Mutating a nanobody against glycine cleavage system H protein

The target is glycine cleavage system H protein from Atribacterota.

Target sequence: MNIPKDLLYTPEHLWVKEENGAYRCGITDFAQEELGDLVYVELPKPNLTVKKGDKIGDVESIKTVSNLYSPISGVITEVNSLLENKPEVINQSPYEKGWICVIQSTQPEEVGQLLSSDDYNKVIQENK

Starting nanobody, numbered sequentially along the chain: EVQLLESGGGEVQPGGSLRLSCAASGFSISEYDLSWYRQAPGKQREWVSVILTDGNAFYAESVKGRFTISRDNAKNTLYLQMSSLRAEDTAVYYCTSSRRLGDSPSDVEIYWGQGTLVTVKP

A model of the two together, with the target as the first chain:
Amino acid sequence: MNIPKDLLYTPEHLWVKEENGAYRCGITDFAQEELGDLVYVELPKPNLTVKKGDKIGDVESIKTVSNLYSPISGVITEVNSLLENKPEVINQSPYEKGWICVIQSTQPEEVGQLLSSDDYNKVIQENK
Amino acid sequence: EVQLLESGGGEVQPGGSLRLSCAASGFSISEYDLSWYRQAPGKQREWVSVILTDGNAFYAESVKGRFTISRDNAKNTLYLQMSSLRAEDTAVYYCTSSRRLGDSPSDVEIYWGQGTLVTVKP
């Protein structure tokens, strides 16, 4: 189970990486392992303004569908179009090639509310 | 018919200024978040700025302090004031509008313009 210490997390199993004032997001190694092999990703829409907690897409495995919720309020400025044809990249490389979208924050204080890797590990342990 | 039309692009010297306009027709911009994107030759399209319905504006780090986005809802027009222009600002600039219609991510209206070329000459 890989939980990089330099990322931030949500209880809904997204990771968040700050990149020059923008925030890259994807699902965690724990989440992709729990879902199994992904067969489809409903990608977020570029140029969409969202609030923290809004549904922005979903990921689908042969077992189930899991909603993606925005980790912060902001504008979705980029999406990973590779996932349209290769959803399995999320299973293979959840923290690198498997990123889903980039969000420009419109509520900077919300970033301070995201979980550290240690706090996210507690979430995983409590849900087991 | 819904349309966004950019204008004001052209050639400019480094350090110069340009003002881009984006005229909307077929809808009122007052209920939409408005953005500028740009695409340099051989590169992916990148976000530049957004101005929300409440007037709050946000900028990509690369343009912060040099570009100012504004909206004039009475004229149904979005603007981008560009100053201190650099060679890396050379791109086709697109305006875009978006509005969320409901709770689903598919319940959105997104419109794009055709683009206007900005060239910063050495």
């Amino acid at each position: 189970m890989n939980i990089p210490k330099d990322l931030l997390y949500t209880p809904e199993h997204l990771w968040v990486k700050e990149e020059n004032g923008a925030y890259r997001c994807g699902i965690t190694d724990f989440a992709q392992e729990e879902l199994g092999d992904l067969v489809y990703v409903e990608l977020p829409k570029p140029n969409l303004t969202v609030k923290k907690g809004d549904k922005i897409g979903d990921v689908e495995s042969i077992k189930t569908v899991s909603n993606l919720y925005s980790p912060i309020s902001g504008v979705i400025t980029e999406v990973n179009s590779l996932l349209e044809n290769k959803p399995e990249v999320i299973n293979q490389s959840p923290y690198e090639k498997g990123w889903i979208c980039v969000i420009q924050s419109t509520q900077p204080e919300e970033v301070g509310q995201l979980l550290s890797s240690d706090d996210y590990n507690k979430v995983i342990q409590e849900n087991k | 018919e819904v349309q966004l039309l950019e204008s004001g692009g052209g050639e400019v010297q480094p350090g110069g200024s340009l003002r881009l306009s984006c005229a909307a027709s077929g809808f009122s911009i007052s209920e939409y978040d408005l953005s500028w994107y740009r695409q340099a030759p051989g590169k992916q399209r990148e976000w530049v700025s957004v101005i929300l319905t409440d007037g709050n504006a946000f900028y990509a780090e690369s343009v912060k302090g040099r570009f100012t986005i504004s909206r004039d809802n009475a004229k149904n027009t979005l603007y981008l004031q560009m100053s201190s222009l650099r060679a890396e600002d050379t791109a086709v600039y697109y305006c875009t509008s978006s509005r969320r219609l409901g709770d689903s991510p598919s319940d959105v209206e997104i419109y794009w313009g055709q683009g206007t070329l900005v060239t910063v000459k050495p």

All structures and binding outcomes here are computed predictions, not measurements.

The first step is Ile110Asp in the binder's CDR3, where the isoleucine grazes target Lys45, Pro46 and Asn47. The resulting binder is predicted to grip the target more firmly and becomes the baseline. Asp110 only brushes target Asn47, but binder Tyr37 takes over from Ser35 in hydrogen bonding to that asparagine, and binder Arg100 gains a salt bridge to target Asp54. The benefit therefore looks indirect.

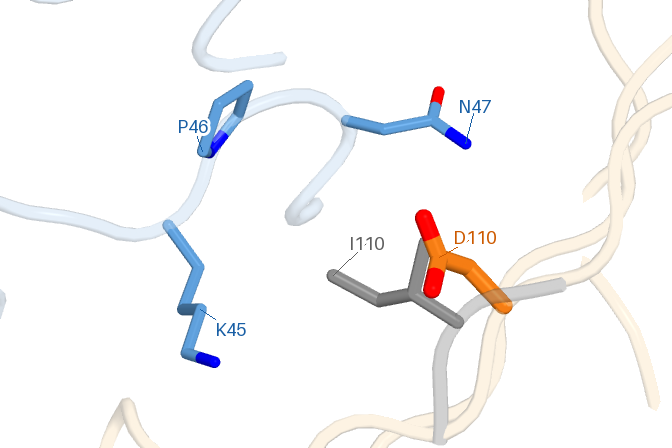
Ile110Asp beside target Lys45, Pro46 and Asn47, with the old side chain gray, the new one orange and target residues blue. Throughout, dashed lines are the polar contacts of just the one model drawn; the text follows the consensus of the predictions, so the two can differ.

Phe58Trp/Pro105Arg changes a CDR2 ring resting on target Thr106 and a CDR3 proline lying against target Lys55 and Ile56. The variant is predicted to be affinity-lowering and is dropped. Trp58 reaches target Pro108 as well as Thr106, while Arg105 finds no lasting partner. Losing the proline's packing may outweigh anything the larger ring adds.

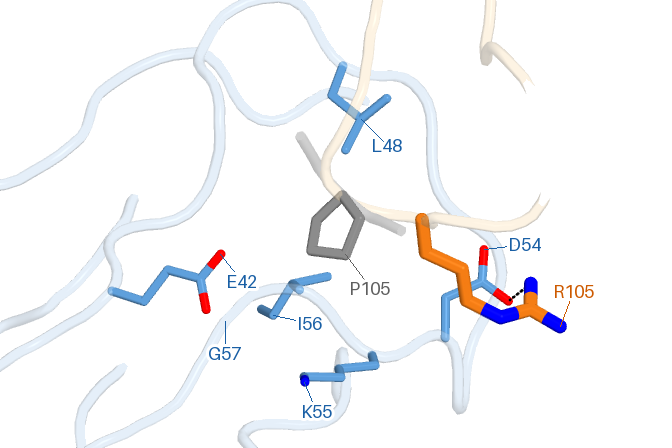
Pro105Arg, with target residues including Asp54, Lys55 and Ile56.

Asp33Asn/Phe58Arg alters the CDR1 aspartate that hydrogen bonds to target Thr49, along with the ring on target Thr106. In silico, affinity falls far below the baseline. The variant cannot be placed reliably on the target, so there are no contacts to interpret, and either mutation could be responsible.

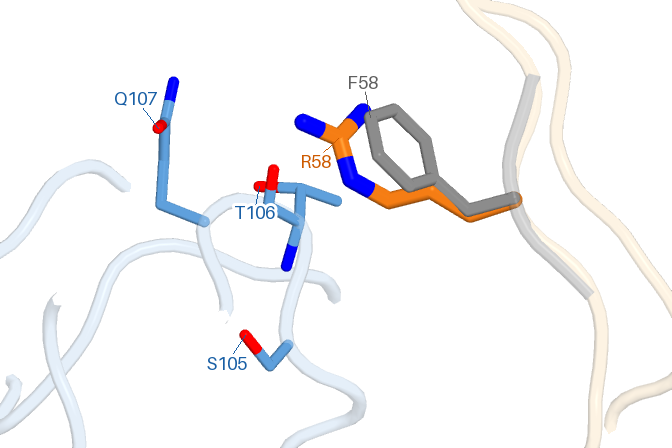
Phe58Arg near target Ser105, Thr106 and Gln107, with the variant superimposed on the earlier pose.

In Ser98Thr/Pro105Asp, the CDR3 serine sits against target Asn47 and hydrogen bonds to its backbone, while the proline contacts target Lys55 and Ile56. Modelling suggests poorer binding, so the baseline stays. Thr98 keeps the packing without the hydrogen bond, and Asp105 only skims the surface. A new bond from binder Asp110 to target Asn47 apparently does not compensate.

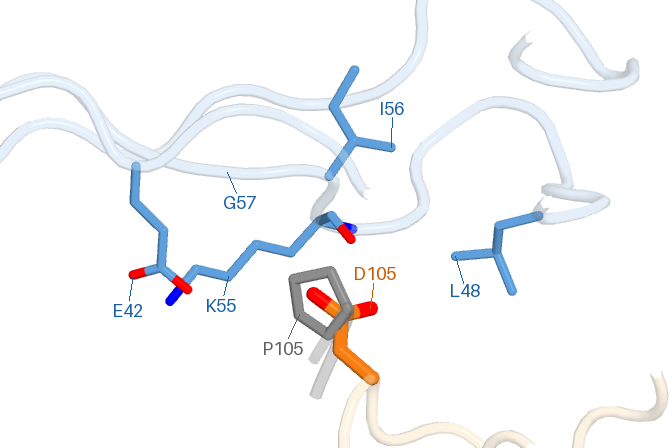
Pro105Asp, with target residues including Leu48, Lys55 and Ile56.

Arg100Pro/Ser106Phe replaces the arginine paired with target Asp54 and a CDR3 serine lightly touching target Glu42 and Lys45. This binder is expected to hold less firmly than the baseline. Phe106 settles on target Lys55, Ile56 and Gly57, but the salt bridge is gone and binder Pro105 loses its packing on Ile56. The ring may simply compete for surface the loop already uses.

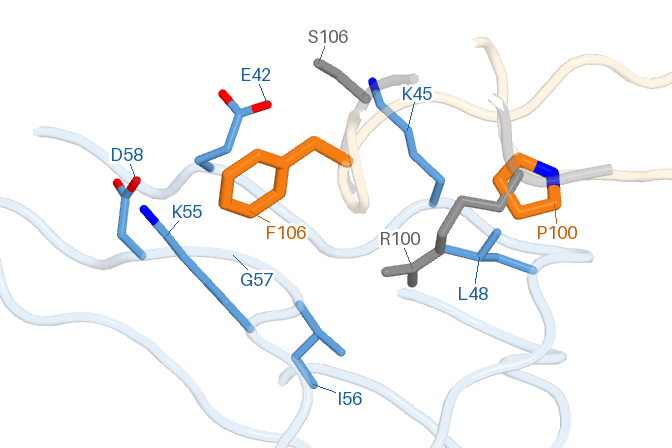
Arg100Pro/Ser106Phe, with target residues including Leu48, Lys55, Ile56 and Gly57.

Ser106Leu changes only that serine near target Glu42 and Lys45. The prediction classes it as affinity-lowering, and it is set aside. Leu106 does pack against target Ile56, so the contacts do not explain the decline.

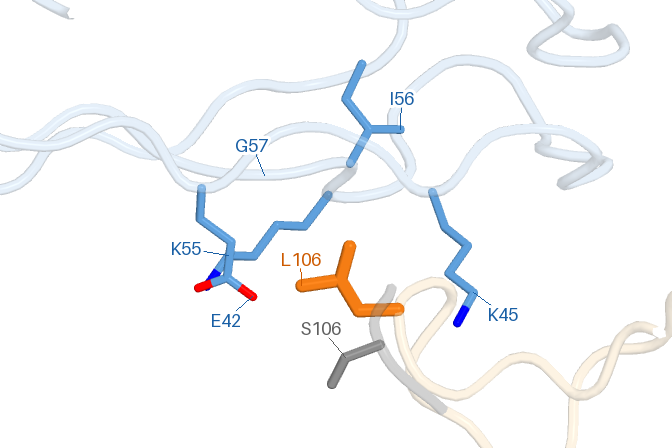
Ser106Leu, with target residues including Glu42, Lys45 and Ile56.

Ser97Leu/Ser98Asn changes adjacent CDR3 serines, the first grazing target Asn47 and the second bonded to its backbone. Computed affinity improves, and this becomes the baseline. The binder shifts so that the Leu97 backbone bonds to target Asn47 and Asn98 bonds to target Thr49. Binder Arg99 now lies on target Leu48, bonds to the Pro46 backbone and pairs main chain to main chain with Asn47. This fit along the target strand probably outweighs the losses, which include the Arg100 salt bridge and binder Thr96's bond to Asn47.

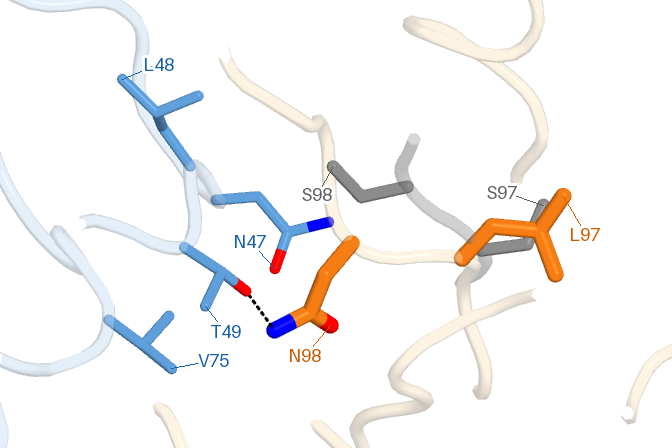
Ser97Leu/Ser98Asn beside target Asn47, Leu48, Thr49 and Val75.

Leu97Ser/Ser104Asp reverts the leucine whose backbone bonds to target Asn47 and puts a charge at a CDR3 position with no stable contact. The calculation points to poorer binding than the baseline. The pose moves again, binder Asn98 lets go of target Thr49, and binder Arg99 loses its bonds to target Pro46 and Asn47. Asp104 also lands near the like-charged target Glu42, so either lost strand pairing or repulsion could be the cause.

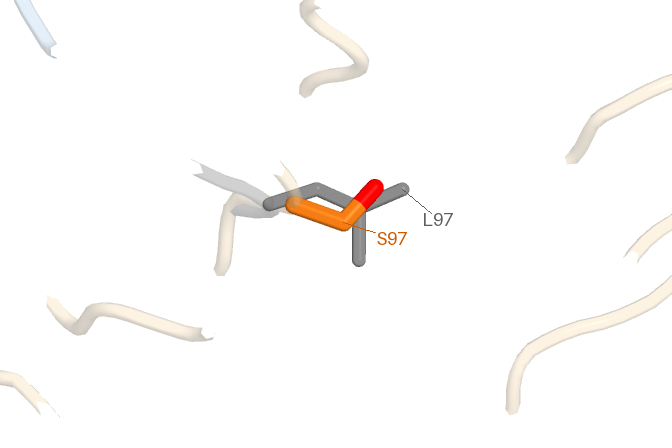
Leu97Ser, with no target residue near enough to draw.

Ser35Tyr/Phe58Tyr enlarges a CDR1 serine at the edge of target Asn47 and adds a hydroxyl to the ring on target Thr106. The predicted grip is far weaker than the baseline's, and no dependable binding geometry emerges. A tyrosine at binder position 35 might crowd the interface, but the two mutations are not separated.

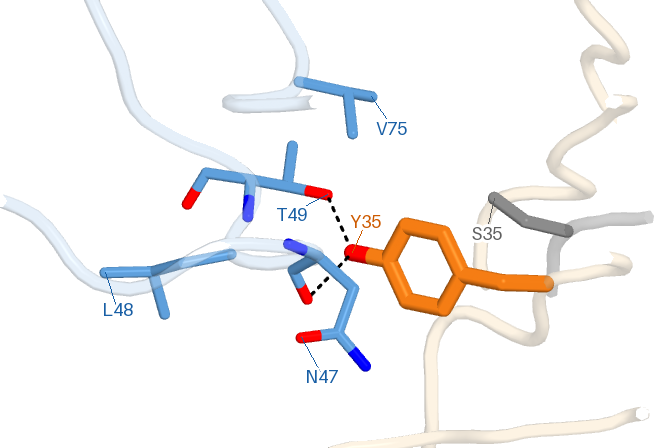
Ser35Tyr with target Asn47, Leu48, Thr49 and Val75.

Asn98Leu/Arg99Asn replaces the asparagine bonded to target Thr49 and the arginine that runs along target Lys45 to Thr49, pairing its backbone with Asn47 and Thr49. The variant is modelled as strongly affinity-lowering and is discarded. In a shifted pose, Leu98 rests on target Asn47 and Leu48, Asn99 disengages, and binder Tyr37 and Leu97 lose their bonds to Asn47. Nonpolar contact seems a poor substitute for this hydrogen-bond network.

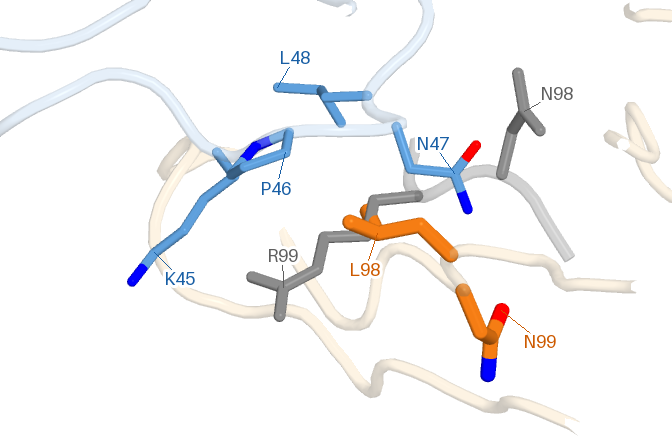
Asn98Leu/Arg99Asn by target Lys45 to Leu48, with the old binder superimposed on the new pose.

Thr53Ser removes a methyl group from a CDR2 residue that has no persistent contact with the target. In silico, affinity is on par with the baseline, which keeps its threonine. The serine is equally unengaged, which probably explains the indifference.

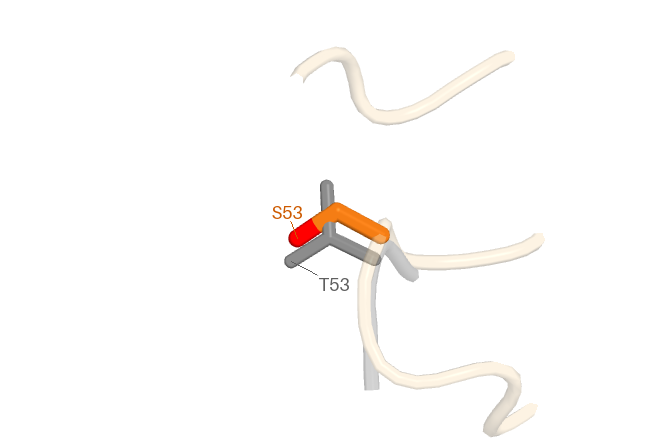
Thr53Ser, with no target residue within drawing range.

Ser35Gly/Leu101Ser strips the side chain from the serine grazing target Asn47 and shrinks a CDR3 leucine resting on target Asp54. Modelling suggests much poorer binding than the baseline. Neither new residue holds a contact, the binder moves, and the bonds from binder Leu97 to target Asn47 and binder Asn98 to target Thr49 give way to others. Lost leucine packing or glycine's flexibility could each unsettle the pose.

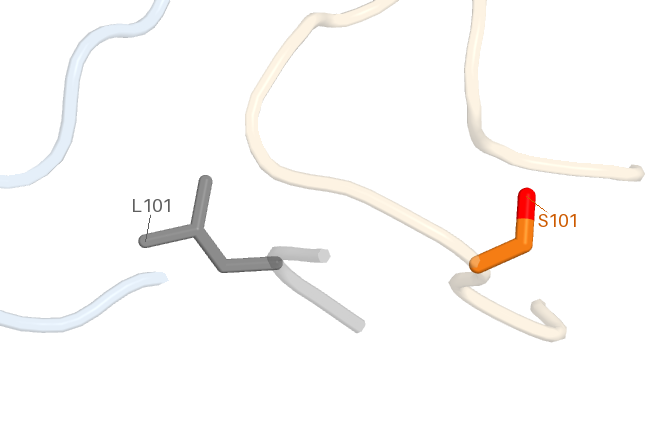
Leu101Ser, with the old binder overlaid on the new pose and no target residue close enough to show.

Ser104Asp now comes alone, at a serine with no regular target partner. The binder is predicted to grip just as firmly, and the baseline is unchanged. Asp104 makes no lasting contact either. That points to Leu97Ser as the likely liability in the earlier pair, and suggests that Leu97 helps set the pose even though its hydrogen bond uses the backbone.

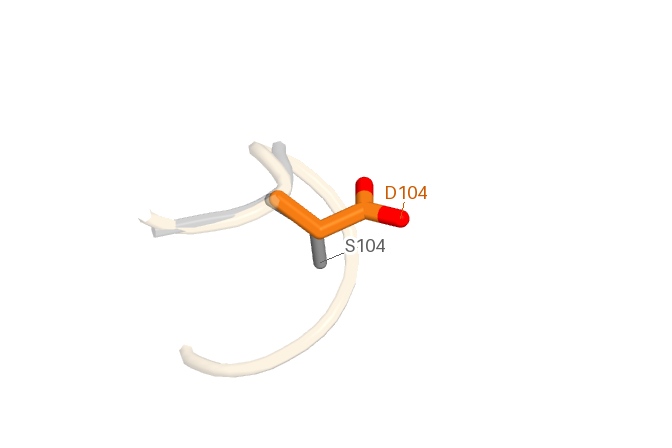
Ser104Asp, with no target residue near enough to appear.

Asp33Thr changes only the aspartate that hydrogen bonds to target Thr49. It is predicted to be severely affinity-lowering and is rejected. No trustworthy pose remains to inspect. Threonine can also form hydrogen bonds, as can the asparagine tried earlier, so the carboxylate's charge or geometry is probably what matters.

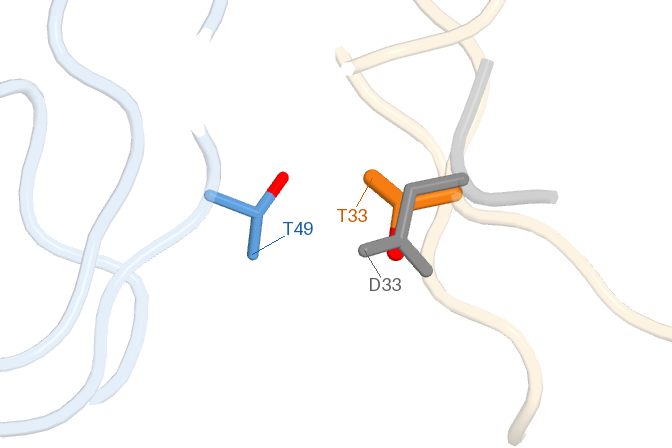
Asp33Thr beside target Thr49.

Ser106Leu/Val108Ala changes two CDR3 residues that have no stable target contact in the current pose. Computed affinity rises, and the pair joins the baseline. Neither new side chain engages the target, yet binder Asp33 now packs against target Thr49, while binder Thr96 regains its bond to target Asn47 and framework Trp112 leans on that same residue. An indirect effect on loop shape is plausible. Ser106Leu alone was unfavorable in the earlier pose, so the difference could lie in Val108Ala or in the changed setting.

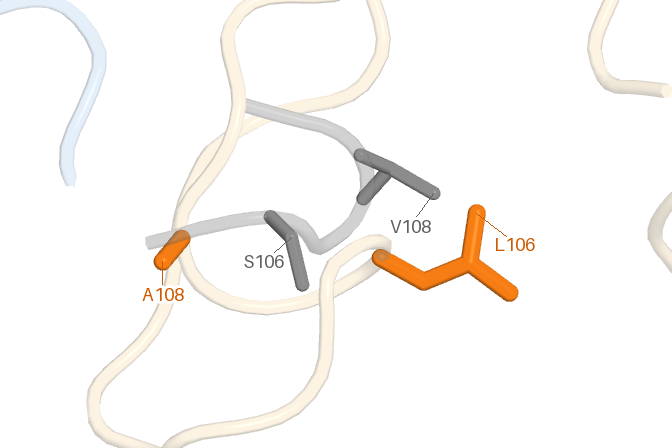
Ser106Leu/Val108Ala, with the old binder placed on the new pose and no target residue in drawing range.

Leu52Ser/Arg99Phe replaces a CDR2 leucine lying on target Thr106 and the arginine that covers target Lys45 and Leu48 and bonds to the Pro46 backbone. The calculation suggests far poorer binding than the baseline. Phe99 keeps the main-chain pairing and the Leu48 contact but loses Lys45 and Pro46, Ser52 comes away from the target, and the contacts gained in the previous step vanish. Backbone pairing alone appears insufficient, though the cost cannot be assigned to one mutation.

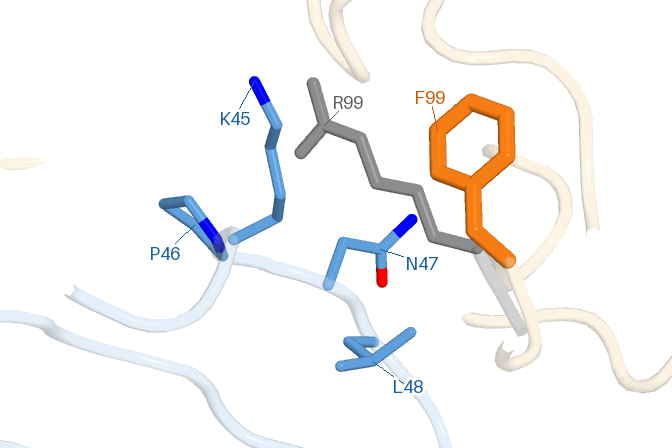
Arg99Phe beside target Lys45, Pro46, Asn47 and Leu48.

Asp33Leu/Arg100Leu puts leucines in place of the aspartate bonded to and packed against target Thr49 and an arginine that now only brushes target Leu48 and Thr49. The binder is expected to grip far less firmly than the baseline and is not kept. It has no credible placement on the target, as with the other Asp33 replacements, which makes the lost carboxylate the likelier cause.

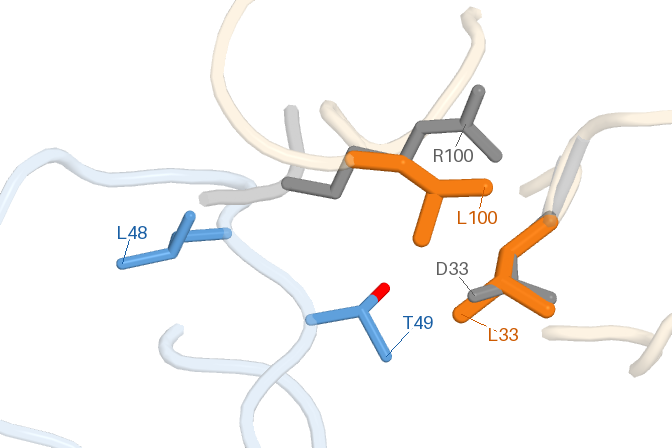
Asp33Leu/Arg100Leu near target Leu48 and Thr49, with the variant overlaid on the earlier pose.

The best design overall carries Ser97Leu/Ser98Asn/Ser106Leu/Val108Ala/Ile110Asp. It is predicted to bind far better than the starting nanobody, with a confidently modelled interface.

Final sequence: EVQLLESGGGEVQPGGSLRLSCAASGFSISEYDLSWYRQAPGKQREWVSVILTDGNAFYAESVKGRFTISRDNAKNTLYLQMSSLRAEDTAVYYCTLNRRLGDSPLDAEDYWGQGTLVTVKP

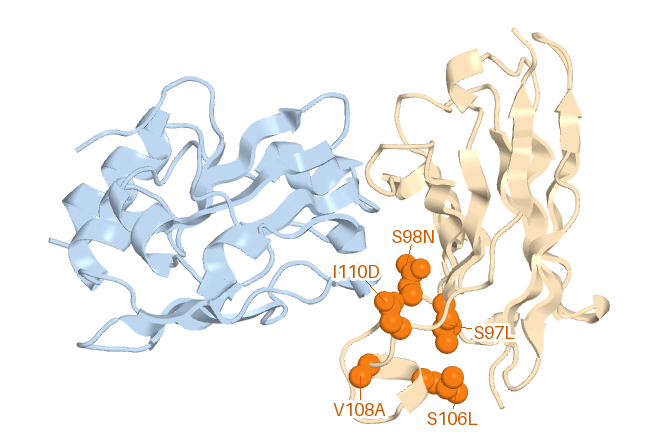
The final complex, with the target pale blue, the binder pale orange and side chains that differ from the start as orange spheres.

The predictions favor a binder that hydrogen bonds along the target's stretch from Pro46 to Thr49. Target Asn47 is met by binder Tyr37, Thr96, Trp112 and the backbone of Leu97. Target Thr49 takes short polar partners, binder Asn98 and especially Asp33. Binder position 99 suits an arginine, which adds packing and a further hydrogen bond to its main-chain pairing. Nonpolar side chains surround this core, with binder Leu101 on target Leu48 and Asp54, Val50 on target Val75, Trp47 on target Thr77 and Gln104, and Leu52 and Phe58 on target Thr106.

On the binder, the predictions argue against replacing Asp33 or returning Leu97 to serine. Changes at Ser35, Leu52, Phe58, Arg99 and Leu101 also fare poorly, though only ever tried in pairs, while Thr53Ser and Ser104Asp make little difference. Extra hydrophobic contact does not by itself improve predicted binding, and it is best not bought at the expense of the hydrogen bonds along the target strand.